A water-soluble binder has a chemical bargain to strike with this histidine phosphatase family protein from Acanthopleuribacteraceae. The site mixes oily side chains on strands and a helix with positively charged residues and exposed backbone. Covering the oily parts releases water, but every polar group buried along the way needs a new partner.

The target sequence: MRFMMLLMMAMGIWVQAGEVTLVYLVRHAEKVDSSDDAGLTEAGQARADKLATFFSRIPLAGVYATEYKRTQLTAAPVAKVAGQSVTVIGAREAGSLVKAVHAAKGKALFVAGHSNTVPQLIEMLGGPEVHIDHADYDNLFLLMIHDDRAVLQNFRFTP

The starting design, an 88-residue minibinder: MSLSEKLKARAKLREFLKNPSPSSSDIESAKKIIEELASSYGDVEVYFVLKKGGSKEFFIKVLEQFLKNLDGLDMIYDPEYDRASRRR

Predicted starting complex, target first:
Amino acid sequence: MRFMMLLMMAMGIWVQAGEVTLVYLVRHAEKVDSSDDAGLTEAGQARADKLATFFSRIPLAGVYATEYKRTQLTAAPVAKVAGQSVTVIGAREAGSLVKAVHAAKGKALFVAGHSNTVPQLIEMLGGPEVHIDHADYDNLFLLMIHDDRAVLQNFRFTP
Amino acid sequence: MSLSEKLKARAKLREFLKNPSPSSSDIESAKKIIEELASSYGDVEVYFVLKKGGSKEFFIKVLEQFLKNLDGLDMIYDPEYDRASRRR
């Protein structure tokens, strides 16, 4: 690597960074009740629609949700603006999602998960430890991954 | 920070991105502007987790994406932003 870096610098060009994978992660939007497969409140639907607005100029190569309706409803407006379908990977199948992230090297993905699975995925992908409080739906995490490096950004917003 | 000040700060970061060989001092100046912008949005946070330290190349990608994400937030909070940005 040192020889290759020196050669490129001697040619007067920036070494192009290796592919950077982008993983956007949100907890599902506000749900109507505590039932096992509750849908979204009116506020939750508004949040999902604003997420779609956020991504209207940000290309996504994949949109993921879990088997729960609330994550799929959160992801659906984003998938529509991205020209993607929602891909379901079970909430307990974090390893499958990690594999999908690694396969999408250099691309951007959107993940709608849960207050426990989003921090788990961030940490498994090399990001920092984070916590999502029970009532907190406002996080829009971006984990940027390059080789063994990661940077986390959080663009919190209210509907 | 006013919208005008936010736009000026972002313009400084875009000028930084045009520099093919930024110095370490240039990078530290850009980091300070990023921190000021993040603070001015109130709820934007940037966490650096680097196992081997950051490279200039990775920092440039982080900055590029940070600016795109701020555009996304502005579109959420200011519906006229998208129309104004498309005027040309």

The binder began with a long loop along the target's strand from Arg149 to Arg156, and its third helix lying across the neighboring surface. A script made replacements in the best design so far, the incumbent. Every structure and outcome here was a model's prediction, untested by experiment.

The first variant combined F58W, Q65F and L73R in the third helix. Phe58 had nestled among the target's Val20, Met144, His146 and Val151, Gln65 had hydrogen-bonded to its Tyr24, and Leu73 had rested on its Phe54 and Phe155. For this variant, the predicted strength of binding shrank sharply, and the model could not place the binder with confidence. Extra bulk or a charge against aromatic rings could have been responsible.

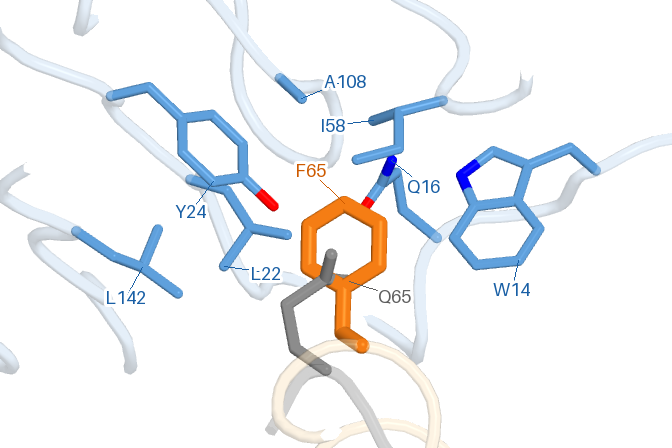
Q65F near the target's Leu22, Tyr24 and Leu142, with the old side chain gray, the new one orange and target residues blue. Dashes in these pictures mark polar contacts in a single prediction; a bond that most other predictions lack is treated as absent in the text.

S21N and F48D changed two loop residues: Ser21, which had no lasting hold on the target, and Phe48, which lay against its Val151. Given these replacements, the model expected improved binding, and the variant became the incumbent. Asn21 stayed out of contact, and Asp48 only grazed Val151, which the binder's Val49 now covered. The ring was apparently dispensable, although the contacts did not explain the gain.

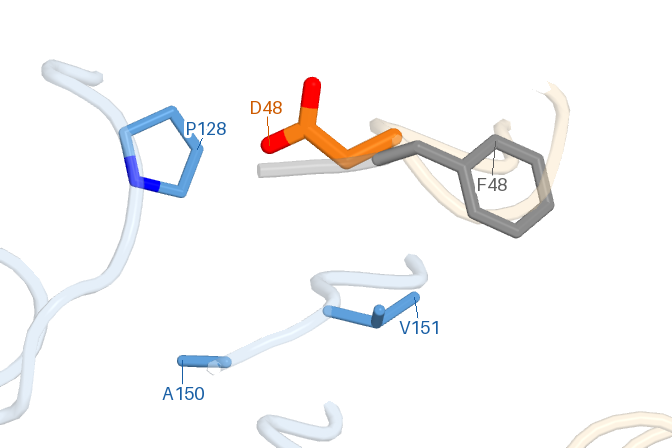
F48D beside the target's Pro128, Ala150 and Val151.

V49S came paired with Y77F. Val49 had been covering the target's Val151, while Tyr77, in the third helix, touched its Phe157 and hydrogen-bonded to the backbone of its Thr158. The short version: likely much worse binding, so neither was kept. Ser49 still met Val151, and Phe77 spread across the target's Phe157, Thr158 and Pro159. Losing a nonpolar side chain or a hydrogen bond might have hurt in this setting.

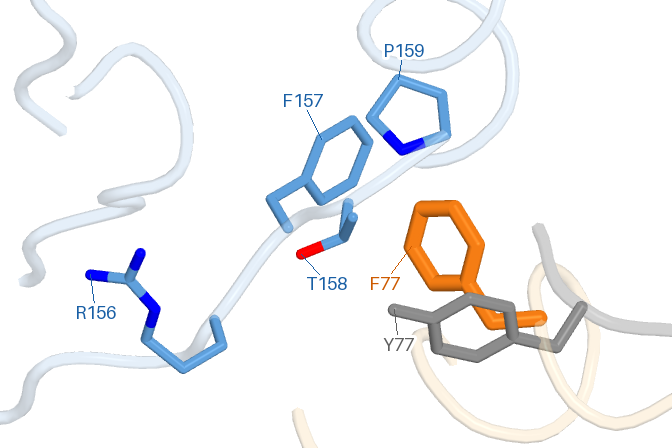
Y77F with the target's Phe157, Thr158 and Pro159.

Y47W and L70F both added bulk. Loop residue Tyr47 had touched the target's Pro128 and paired backbones with its Leu152; helix residue Leu70 merely brushed its Phe155. In comparison to the incumbent, this binder showed a large loss of predicted affinity. Trp47 kept the packing but not the backbone bond, Phe70 found no steady partner, and Phe58 left the target's Met144. The larger rings may have disturbed the fit without covering anything new.

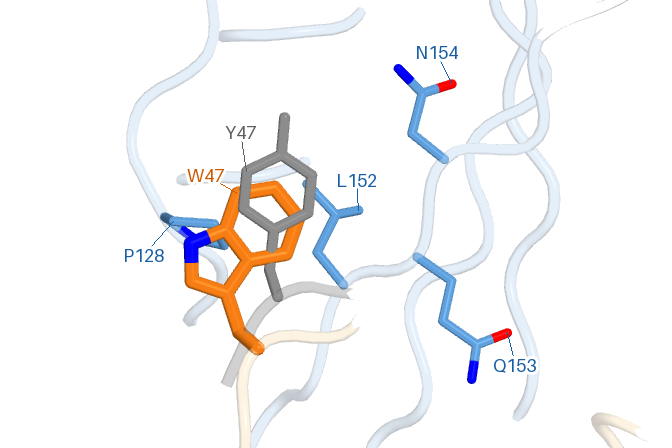
Y47W near the target's Pro128 and Leu152.

N69V and L70T altered neighbors in the third helix. Asn69 had hydrogen-bonded to the target's Tyr24 while sitting on its Phe54 and Phe155, and Leu70 was at the edge of that last ring. For this variant, the computed strength of binding grew, and both replacements were carried forward. Val69 gave up the hydrogen bond but stayed on both phenylalanines, and Thr70 remained peripheral. The binder's Tyr41 also gained a backbone bond to the target's Arg156. Valine plausibly suited the aromatic patch better than an amide did, though it shared the credit with threonine.

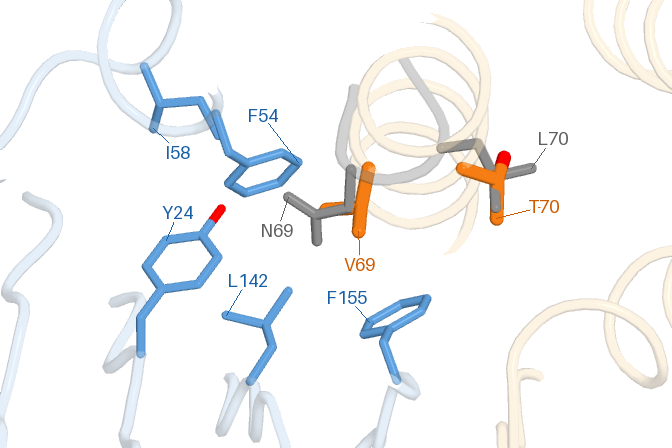
N69V and L70T by the target's Tyr24, Phe54 and Phe155.

V49S and Y77F then returned, joined by G72T in the third helix. Val49 lay on the target's Val151, Gly72 scarcely reached its Phe54 and Arg57, and Tyr77 touched its Lys50 and bonded to its Thr158 backbone. Given all three, the model expected improved binding, making this the new incumbent. Thr72 settled against Phe54 and Arg57, while Phe77 contacted Lys50, Phe157, Thr158 and Pro159. Ser49 made only glancing contact, but the binder's Asp48 picked up the target's Val151 and a backbone hydrogen bond to its Arg149.

Threonine may have filled a gap left by glycine. Yet positions 69 and 70 had also changed since V49S and Y77F first appeared, so the reversal could not be assigned to Thr72 alone.

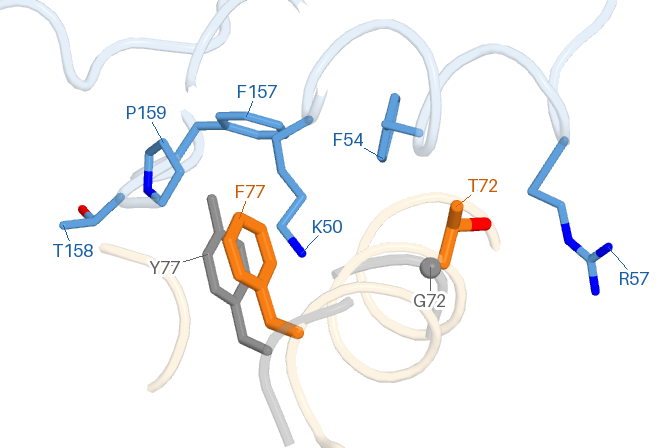
Y77F and G72T with the target's Phe54, Arg57, Phe157 and Pro159.

F66S and K68I also fell in the third helix, where Phe66 leaned on the target's Phe155 and Lys68 skimmed its Arg57 and Ile58. The short version: likely worse binding. Ser66 hydrogen-bonded to the target's Gln153, Ile68 engaged nothing consistently, and the binder's Val44 and Glu45 lost their hold on the strand. The new polar bond was probably poor compensation for ring-to-ring packing.

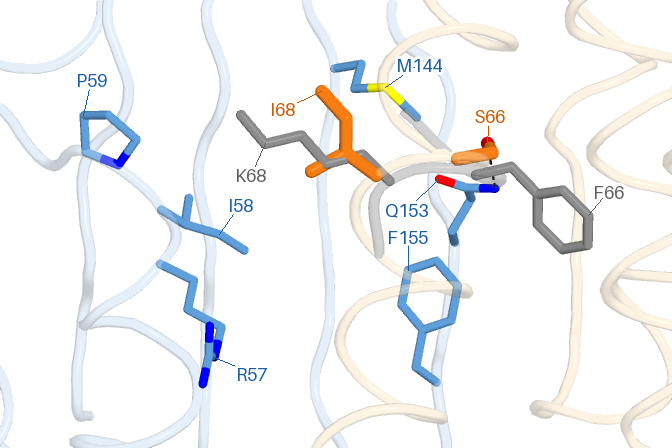
F66S and K68I near the target's Arg57, Ile58, Gln153 and Phe155.

K51W accompanied F77Y. Loop residue Lys51 had just reached the target's Arg149, and Phe77 lay against its Lys50 and the stretch from Phe157 to Pro159. Compared with the incumbent, this binder showed a loss of modelled affinity. Trp51 found no stable contact, and nearby Asp48 let go of the target. Tyr77 regained its bond to the target's Thr158 backbone but left Phe157 and Pro159, perhaps trading away packing to satisfy its hydroxyl.

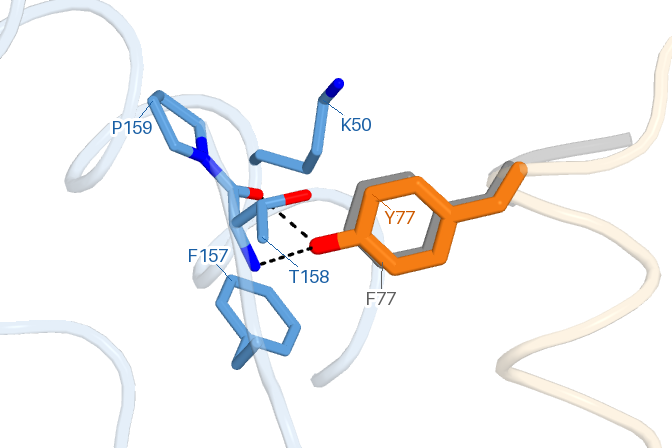
F77Y with the target's Lys50, Phe157, Thr158 and Pro159.

V69N with F77Y restored two original residues, replacing the valine on the target's Phe54 and Phe155 and the phenylalanine by its Phe157 and Pro159. For this variant, the predicted strength of binding shrank. Hydrogen bonds to the target's Tyr24 and Thr158 returned, and the binder's Asp71 formed a salt bridge with its Arg57. However, Tyr77 missed Pro159, and the binder's Phe66 and Thr70 came off the target's Phe155. Polar bonds must compete with water, which may be why they failed to offset the lost packing.

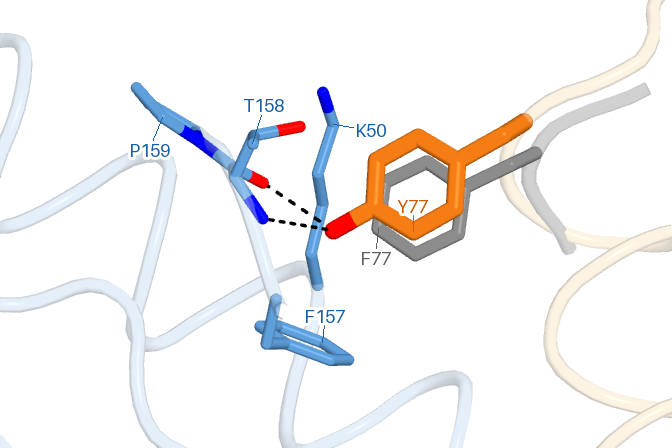
F77Y among the target's Lys50, Phe157, Thr158 and Pro159.

G42L, D48A and I76F arrived together. In the loop, Gly42 had hovered by the target's Asn154 and Arg156, and Asp48 held its Arg149 and Val151. Helix residue Ile76 fitted among the target's Lys50, Thr53, Phe54 and Phe157. Given this trio, the model expected greatly diminished binding. The binder shifted, with Leu42 reaching the target's Gln153 and Phe155 and Ala48 disengaging. Phe76 lost Lys50 and Phe157 and met Arg57, suggesting that a ring fitted isoleucine's niche poorly.

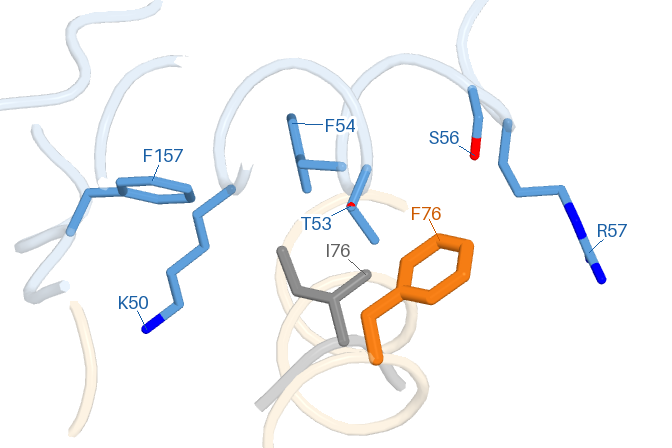
I76F beside the target's Lys50, Thr53, Phe54, Arg57 and Phe157.

E45Q, V62Y and M75Y replaced a loop glutamate with a backbone bond to the target's Gln153, a helix valine on its Met144, and a helix methionine on its Arg57. The short version: likely worse binding. Tyr62 extended to the target's Val151 and Gln153 and Tyr75 stayed on Arg57, but Gln45 and the binder's Asp48 lost their contacts. The larger residue at 62 may have competed with the loop for the same strand.

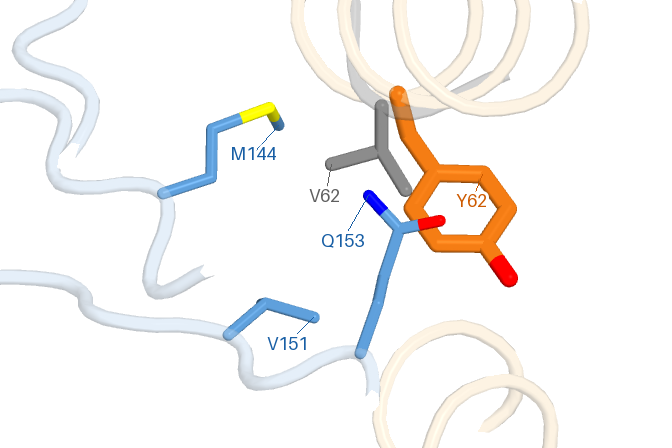
V62Y against the target's Met144, Val151 and Gln153.

E45S and S49Q stayed within the loop, where Glu45 bonded to the target's Gln153 and Ser49 lightly touched its Arg149 and Val151. Relative to the incumbent, this binder showed essentially no change in predicted affinity, and it was not adopted. In a shifted pose, Ser45 grazed the target's Leu152, while Gln49 contacted its Pro128 and Val151 and bonded to the Leu152 backbone. Val44 and Asp48 of the binder lost interactions, so the gains and losses seemingly balanced.

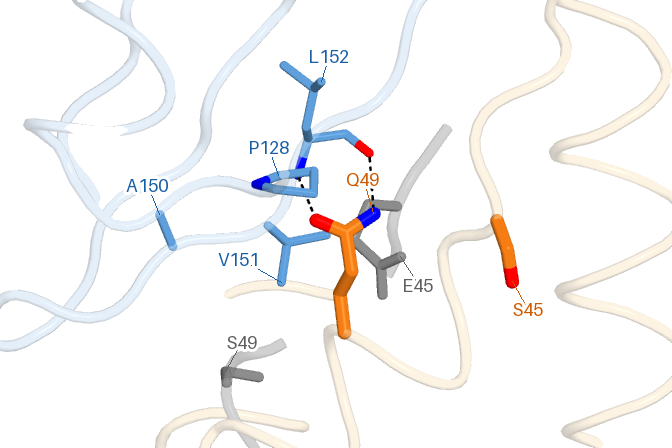
S49Q and E45S near the target's Pro128, Val151 and Leu152, with the old binder laid onto the new pose.

V46N and F58S changed a loop valine at the fringe of the target's Gln153 and the helix phenylalanine among its Val20, Met144, His146, Arg149 and Val151. For this variant, the computed strength of binding fell steeply. The pose moved, and Asn46 met the target's Pro128. Ser58 hydrogen-bonded to His146 but abandoned Val20, Met144 and Val151, probably leaving that oily hollow underfilled.

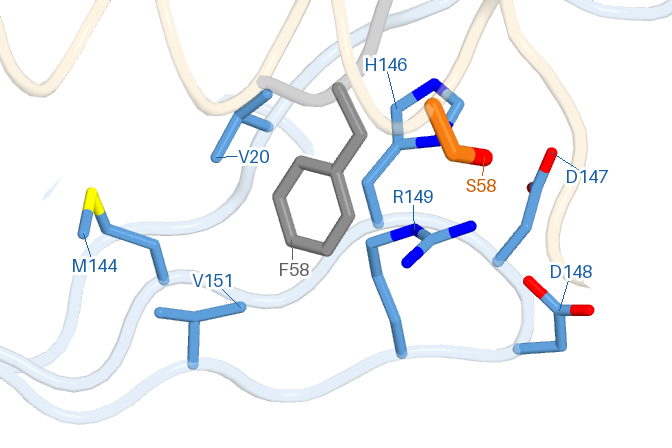
F58S among the target's Val20, Met144, His146, Arg149 and Val151.

V62R and Q65M involved residues a helical turn apart, both touching the target's Met144, with Gln65 also on its Leu22. Given these replacements, the model expected much weaker binding. The binder docked differently: Met65 lay on the target's Tyr24, Phe54 and Phe155, and Arg62 bonded to the Phe54 backbone, close to the like-charged Arg57. A long, charged side chain may have been incompatible with valine's nonpolar seat.

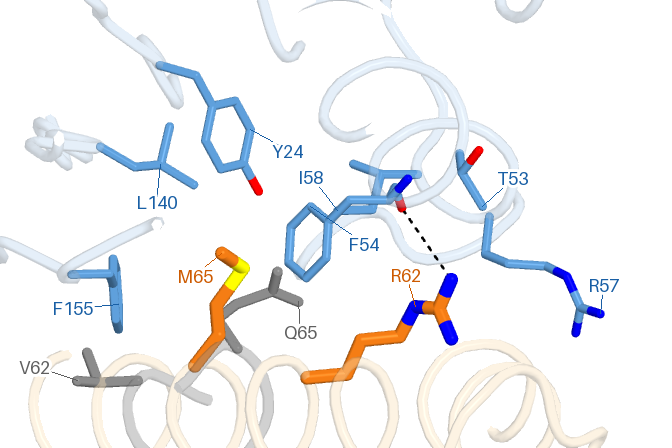
Q65M and V62R with the target's Tyr24, Phe54, Arg57 and Phe155.

K51M and V69E replaced the loop lysine near the target's Arg149 and the valine on its Phe54 and Phe155. The short version: likely worse binding. The pose shifted and Met51 made no lasting contact. Glu69 hydrogen-bonded to the target's Tyr24 and touched its Leu142 but left both phenylalanines. As with asparagine here, reaching Tyr24 did not appear to repay the cost of a polar group.

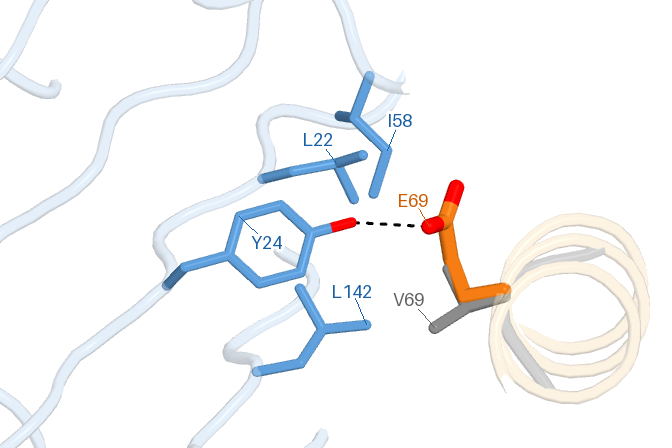
V69E near the target's Leu22, Tyr24 and Leu142, with the old binder laid onto the new pose.

V62E, Q65K and M75E put charges on the third helix, where Val62 and Gln65 had covered the target's Met144 and Met75 had lain along its Arg57. Against the incumbent, this binder showed a severe loss of predicted affinity, and no reliable pose emerged. Burying charges by Met144 was a plausible cause, whatever attraction Glu75 might have had for Arg57.

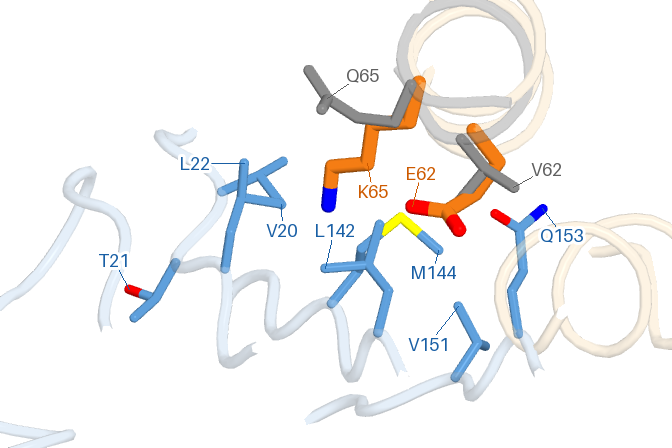
Q65K and V62E by the target's Leu22, Met144 and Val151, with the variant laid onto the earlier design's pose.

K61I and F77L changed the helix lysine on the target's Val20 and the ring spanning its Lys50, Phe157, Thr158 and Pro159. For this variant, the modelled strength of binding shrank. Ile61 stayed on Val20, but Leu77 retained only Pro159, and the binder's Thr72 and Ile76 each lost some packing. Leucine was probably too small to do the ring's work.

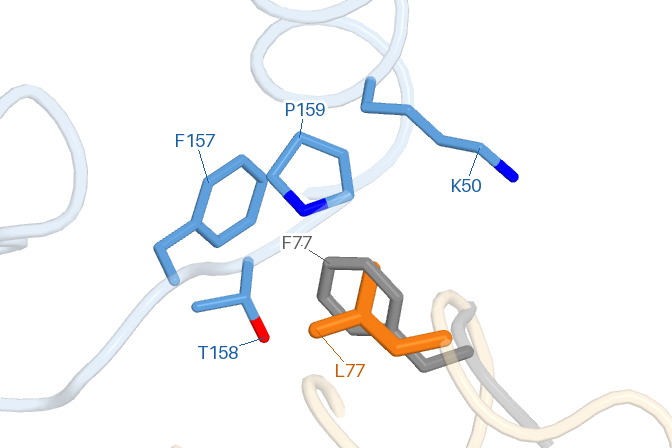
F77L with the target's Lys50, Phe157, Thr158 and Pro159.

The best design overall therefore carried S21N, F48D, V49S, N69V, L70T, G72T and Y77F. It was predicted to bind far better than the start, with a confidently modelled interface.

Its sequence: MSLSEKLKARAKLREFLKNPNPSSSDIESAKKIIEELASSYGDVEVYDSLKKGGSKEFFIKVLEQFLKVTDTLDMIFDPEYDRASRRR

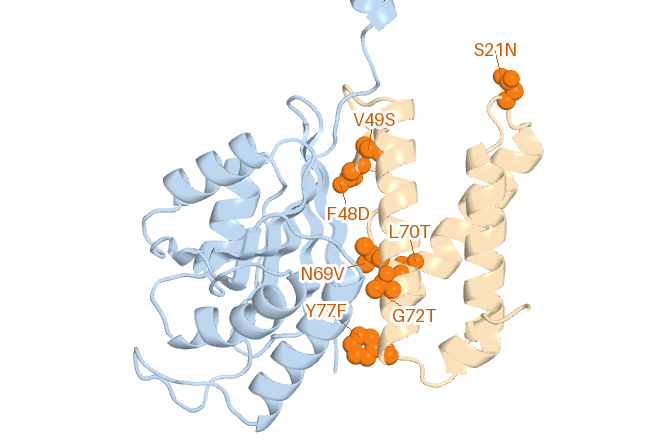
The whole final complex, with the target pale blue, the binder pale orange and side chains that differ from the start as orange spheres.

The predictions favored a helix with closely fitted, mostly nonpolar side chains, though the grouped replacements left each position's share uncertain. Phenylalanines at binder positions 58 and 77 anchored its ends, one in the target's Val20 and Met144 hollow and the other by its Phe157 and Pro159. Between them, the binder's Phe66, Val69, Thr72, Leu73 and Ile76 covered the target's Phe54 and Phe155, while compact Val62 and neutral Gln65 lay on its Met144. The binder's loop added backbone hydrogen bonds through Tyr41, Glu45, Asp48 and Gly53, and tolerated polar side chains at 48 and 49.

The predictions argued against charges at binder positions 62, 65, 69 and 73, bulkier rings at 47, 58, 62, 70 and 76, and smaller residues in place of Phe58, Phe66 or Phe77. Above all, they favored keeping the target's oily patches snugly covered over trading that cover for another hydrogen bond.